# A Minibinder Against a Bacterial ABM Domain

We begin with a 64-residue minibinder resting across the helices and a strand of a bacterial ABM domain-containing protein.

Here is the target: MSVLTIIARLKAKPGHEADLERELSALLAPTRAEKGCIQYDMHRSHQDPGLFYFYENWESRELWNDHMKTPHITGFGAKQGDLAESWELFEGEKVG

And the starting design: SPPMDFSDYLRRMQRAIRRGDEEEARQVLKDHRREAIEEGDEGFLGAAPFLIFAFKRFLKKKNQ

Binder helix 1 sits against target Trp64, Asn65 and Met68. Helix 3 runs from target Lys69, past Gly77, to the strand carrying Ser86 and Trp87.

Every structure and outcome here comes from computation rather than measurement. Each design is built on, and compared with, the best so far: the baseline.

## The pocket around target Met68

Our first design combines Phe6Asn and Phe50Asp. Phe6, in helix 1, touches target Met68; Phe50, in helix 3, nestles among target Met68, Ile73, Phe76, Gly77, Gln80 and Trp87. After these changes, the binder is predicted to bind more loosely. No reliable pose emerges. Burying polar groups here is probably costly, but we cannot separate the two changes.

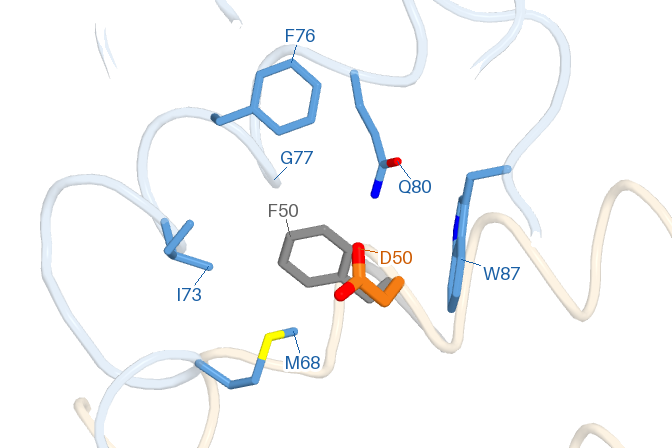
Phe50Asp, overlaid on the earlier pose near target Met68 and Trp87, with the old side chain gray, the new orange and target residues blue. In every panel, a dashed line is a polar contact in that particular model; only those that persist from model to model count as bonds in the text.

Next, Phe6Tyr and Phe50Ile replace the same rings beside target Met68. Note the prediction: this pair weakens affinity. The placement is again uncertain; the added hydroxyl or the branched isoleucine may fit poorly.

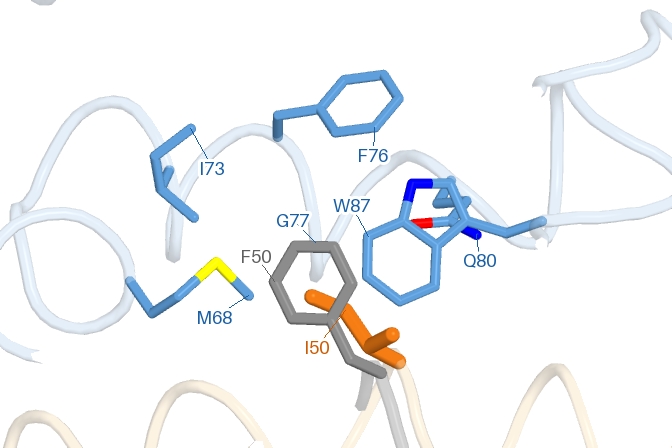
Phe50Ile among target Met68, Ile73 and Phe76.

Now Phe50Met alone swaps the pocket's ring for a flexible, greasy chain. As a result, predicted affinity decreases. We have no dependable pose, but hydrophobicity alone seems insufficient.

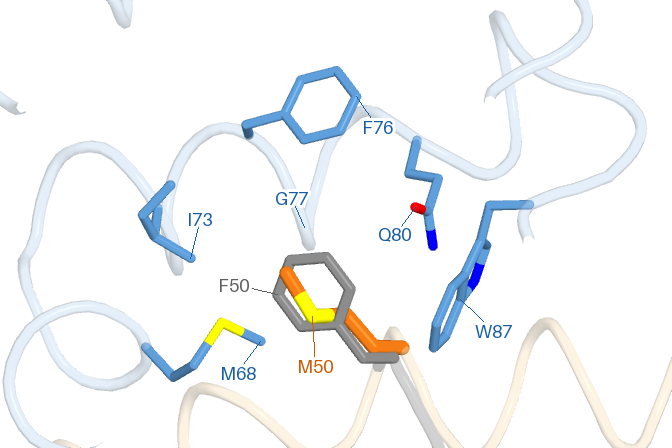
Phe50Met near target Phe76 and Trp87.

Phe50Asn puts a small amide in that pocket. This variant's computed affinity falls. Its pose is unresolved too; asparagine presumably offers too little nonpolar surface.

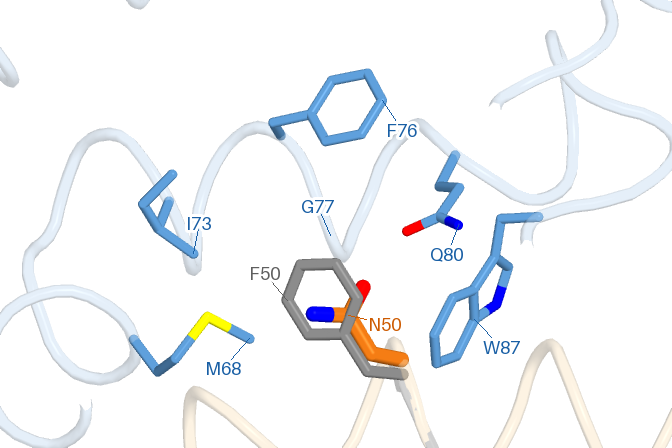
Phe50Asn near target Ile73 and Gln80.

## The target strand and the neighboring helices

Further along helix 3, Arg57Gln changes a residue lying against target Ser86. With it, the binder is expected to hold on far more tightly than the baseline does. Gln57 keeps that contact and hydrogen-bonds to the backbone of target Trp87. The shorter amide apparently has the reach to meet the strand. We carry it forward.

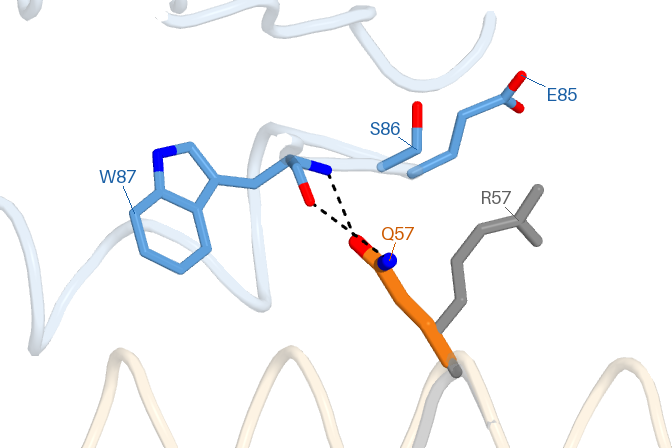
Arg57Gln beside target Glu85, Ser86 and Trp87.

Phe6Trp enlarges the helix 1 ring touching target Met68. After this change, modelled binding is looser. Tryptophan reaches both target Trp64 and Met68, so the contacts don't explain the loss.

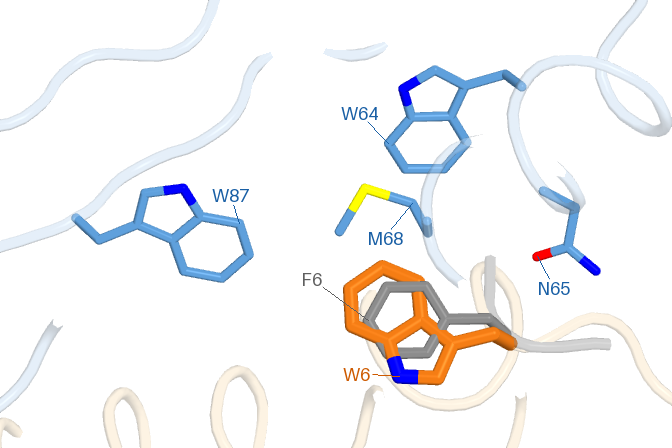
Phe6Trp beside target Trp64 and Met68.

Phe53Tyr adds a hydroxyl to a helix 3 ring that contacts target Gln80, Gly81 and Ala84 through Trp87. Notice that this greatly weakens predicted affinity. Tyrosine hydrogen-bonds to the backbone of target Ala84 and Glu85, but binder Gln57 loses its bond to Trp87. Accommodating the hydroxyl may disrupt a more valuable interaction.

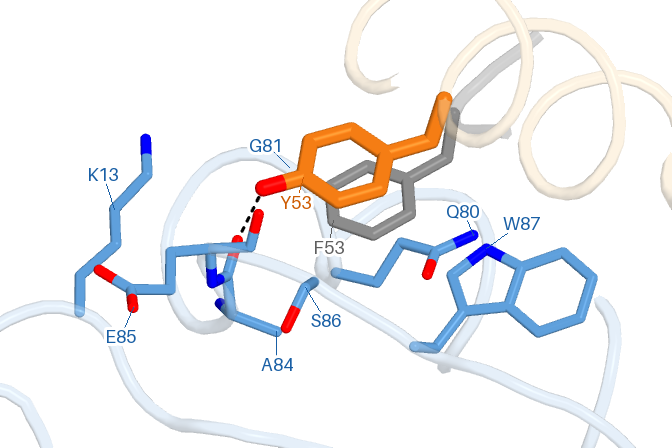
Phe53Tyr with target Ala84, Glu85 and Trp87.

Lys61Arg alters a binder lysine, late in helix 3, that has no lasting target contact. As a result, computed affinity increases. The arginine forms a salt bridge with target Glu88, probably helped by its longer reach and broad charged group. It joins the baseline.

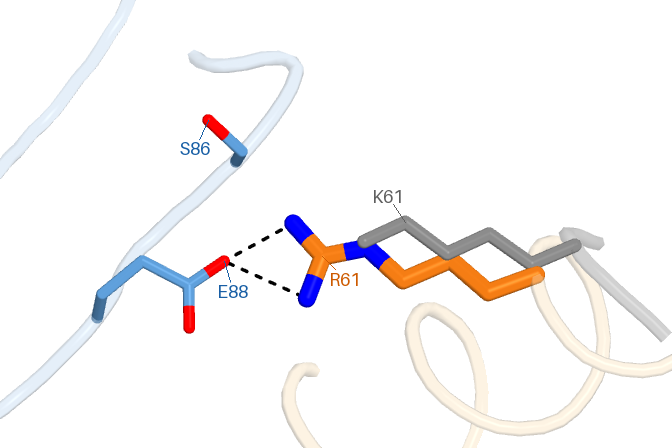
Lys61Arg near target Ser86 and Glu88.

## The helical face around target Gly77

Pro49Tyr and Phe50Trp enlarge two helix 3 neighbors, the proline on target Gly77 and the ring in the pocket. The variant's predicted affinity decreases. Tyr49 extends to target Ala78, Trp50 keeps the pocket contacts and adds a backbone hydrogen bond with target Trp87, and helix 1 contacts rearrange. The combined bulk may unsettle the fit.

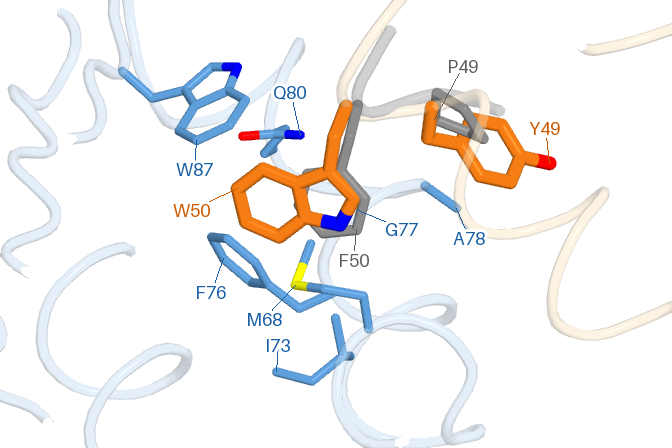
Pro49Tyr and Phe50Trp against target Gly77, Ala78 and Trp87.

Gln27Arg and Gly46Lys both add positive charge. Gln27, in helix 2, has no stable target partner, while Gly46, in helix 3, grazes target Thr74. The binder is now expected to hold on more loosely than the baseline does. Lys46 rests against Thr74 and Arg27 stays unengaged, leaving the cause unclear.

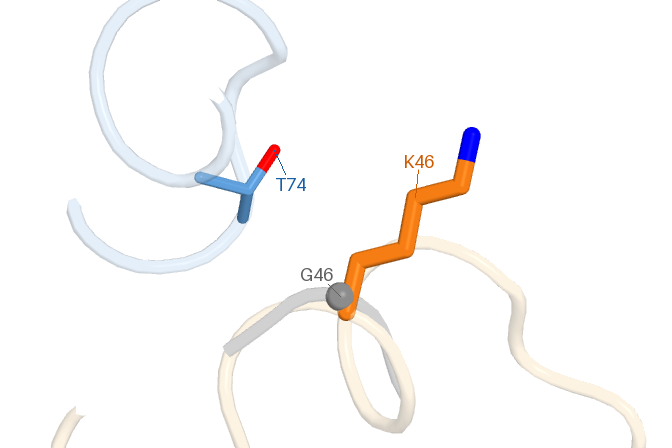
Gly46Lys beside target Thr74.

Phe50Arg brings charge into the pocket between target Met68 and Trp87. After this change, the binder is predicted to bind less tightly. Arginine hydrogen-bonds to target Gln80 but gives up Met68 and Ile73, and binder Pro49 leaves target Gly77. The polar bond seems poor compensation for lost hydrophobic packing.

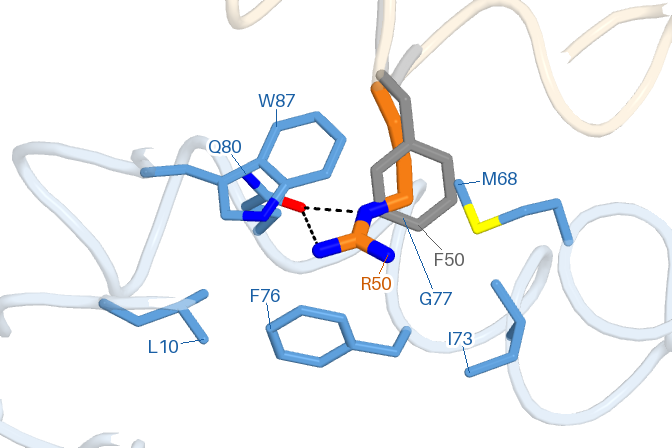
Phe50Arg among target Met68, Ile73 and Gln80.

Take Met4Pro, at a loop position without steady target contact, together with Pro49Gly, over target Gly77. Note that the pair sharply weakens modelled affinity. Pro4 finds no partner, Gly49 only brushes target Gly77 and Gln80, and contacts around target Asn65 shift. Lost packing or altered backbone flexibility could be responsible.

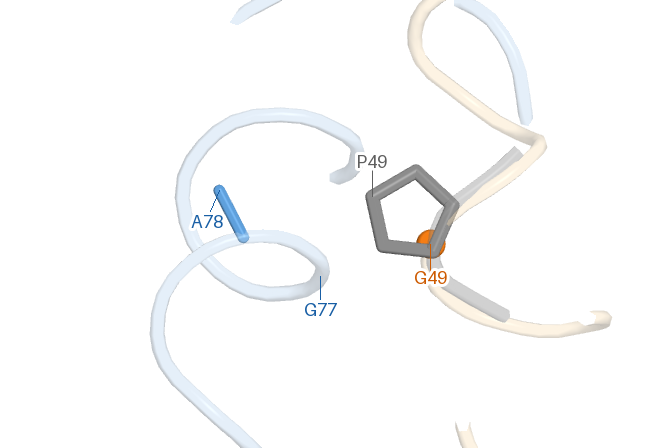
Pro49Gly opposite target Gly77 and Ala78.

## From target Asn65 and Lys69 across to the strand

Now consider Ser7Thr with Phe44Tyr. Ser7, in helix 1, meets target Trp64 and Asn65; Phe44, in helix 3, skims target Lys69. As a result of these changes, predicted affinity drops steeply. Both replacements retain those contacts, but binder Leu10 loses target Leu89, and binder Arg11 loses its packing against target Arg61. Perhaps helix 1 is nudged aside.

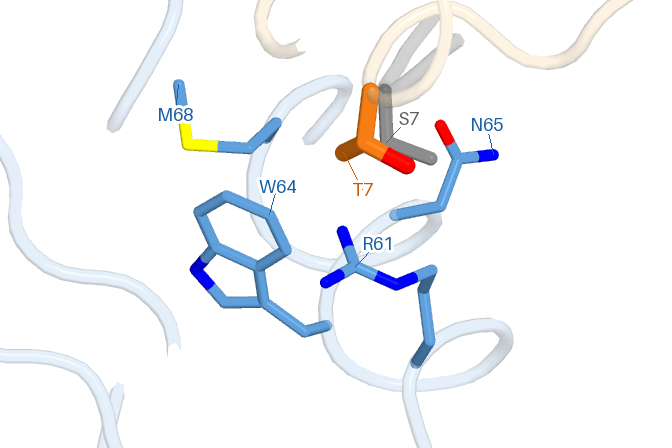
Ser7Thr near target Trp64 and Asn65.

Gln57Arg restores the original residue where glutamine touches target Ser86 and bonds to Trp87's backbone. This variant's computed affinity is much lower. Arginine bonds to the backbone of target Glu85 instead, and helix 1 contacts shift. The reversal suggests that it matters which backbone group is engaged.

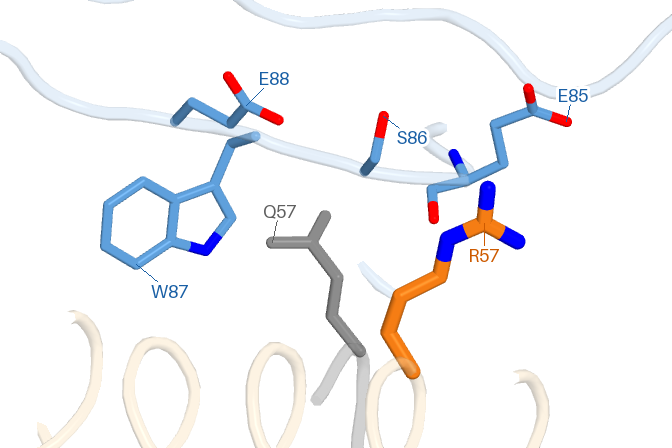
Gln57Arg along target Glu85, Ser86 and Trp87.

Asp5Thr and Pro49Asn change a loop residue against target Asn65 and the proline against target Gly77. With both, the binder is expected to hold on more tightly than the baseline does. Thr5 hydrogen-bonds to Asn65, Asn49 keeps Gly77, and binder Arg11 gains a salt bridge with target Glu91. Helix 1 may be better seated, though neither change can take sole credit. We keep both.

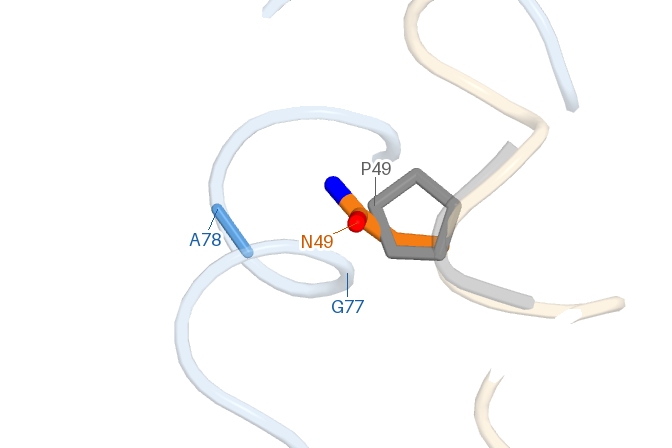
Pro49Asn beside target Gly77 and Ala78.

Leu29Ile alters a helix 2 residue with no steady target contact, while Phe44Leu replaces the ring now resting on target Lys69. After these changes, modelled binding is tighter. Leu44 still meets Lys69 and Ile29 remains unengaged, so the contacts offer no clear explanation. Both enter the baseline.

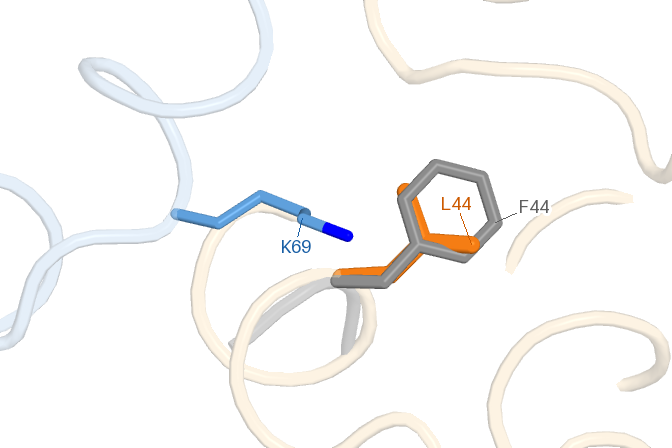
Phe44Leu against target Lys69.

Leu44Ala trims that leucine on target Lys69, and Phe53Trp enlarges the ring between target Gln80 and Trp87. Notice that together they greatly weaken predicted affinity. Ala44 scarcely reaches Lys69, while Trp53 trades target Gly81 for Glu85. The cost could come from lost packing, awkward bulk, or both.

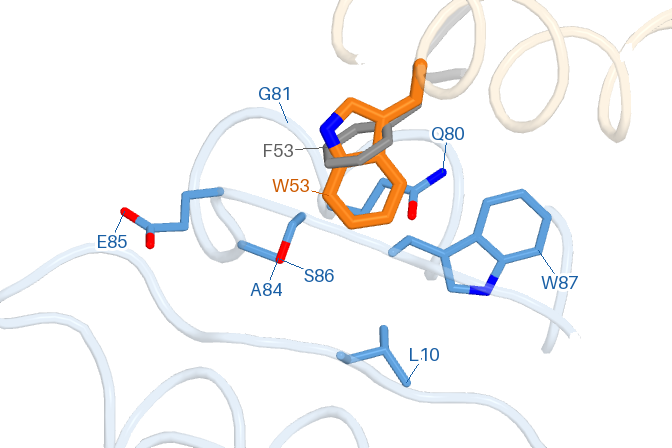
Phe53Trp among target Gln80, Gly81 and Trp87.

Asn49Gly removes the side chain on target Gly77, and Ala54Leu extends a helix 3 residue with no regular target partner. The binder is expected to hold on about as tightly as the baseline does. Gly49 makes only glancing contact, while Leu54 reaches target Trp87, so a gain may offset a loss. Neither change is kept.

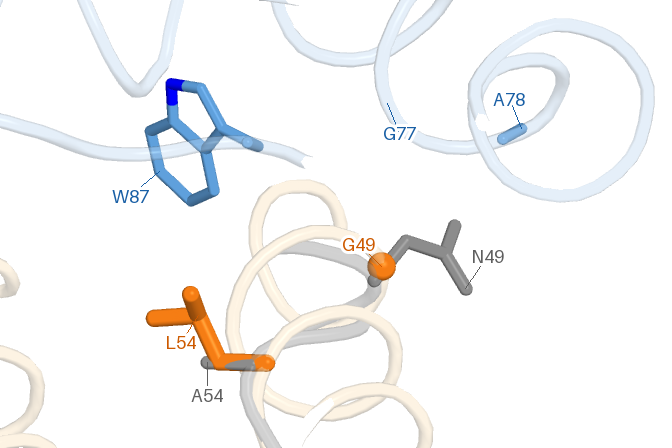
Asn49Gly and Ala54Leu with target Gly77 and Trp87.

## The whole interface

The best design carries Asp5Thr, Leu29Ile, Phe44Leu, Pro49Asn, Arg57Gln and Lys61Arg. It is predicted to bind far better than the start, with a confidently modelled interface.

Its sequence is: SPPMTFSDYLRRMQRAIRRGDEEEARQVIKDHRREAIEEGDEGLLGAANFLIFAFKQFLKRKNQ

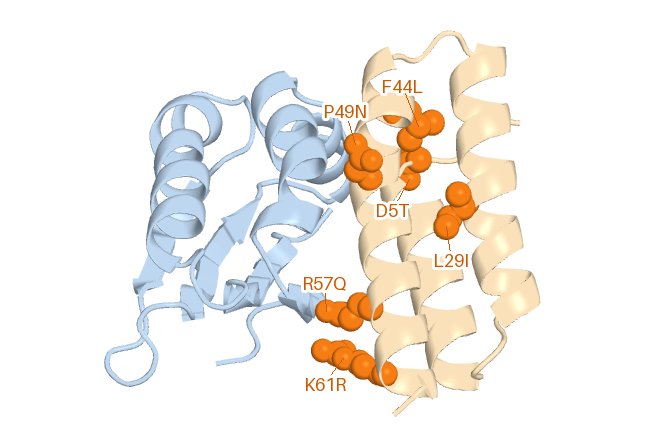
The final complex, with the target pale blue, the binder pale orange and side chains that differ from the start as orange spheres.

So what does this target want? The predictions favor phenylalanines at binder positions 50 and 53, one in the pocket lined by target Met68, Ile73 and Phe76, the other against the strand, and both touching target Trp87. Along that strand they favor Gln57, bonding to Trp87's backbone, and binder Arg61, pairing with target Glu88. Single changes support all four choices.

Around this center, binder Phe6, Ser7 and Leu10 seat helix 1, and Asp41 pairs with target Lys69. The predictions also favor threonine at 5 with asparagine at 49, and leucine at 44 with isoleucine at 29, though that evidence comes only in pairs.

They argue against polar, charged or flexible replacements at 50, a hydroxyl on the ring at 53, tryptophan at 6 and arginine at 57. In these models, an added contact is no guarantee of a gain, so always ask what it displaces.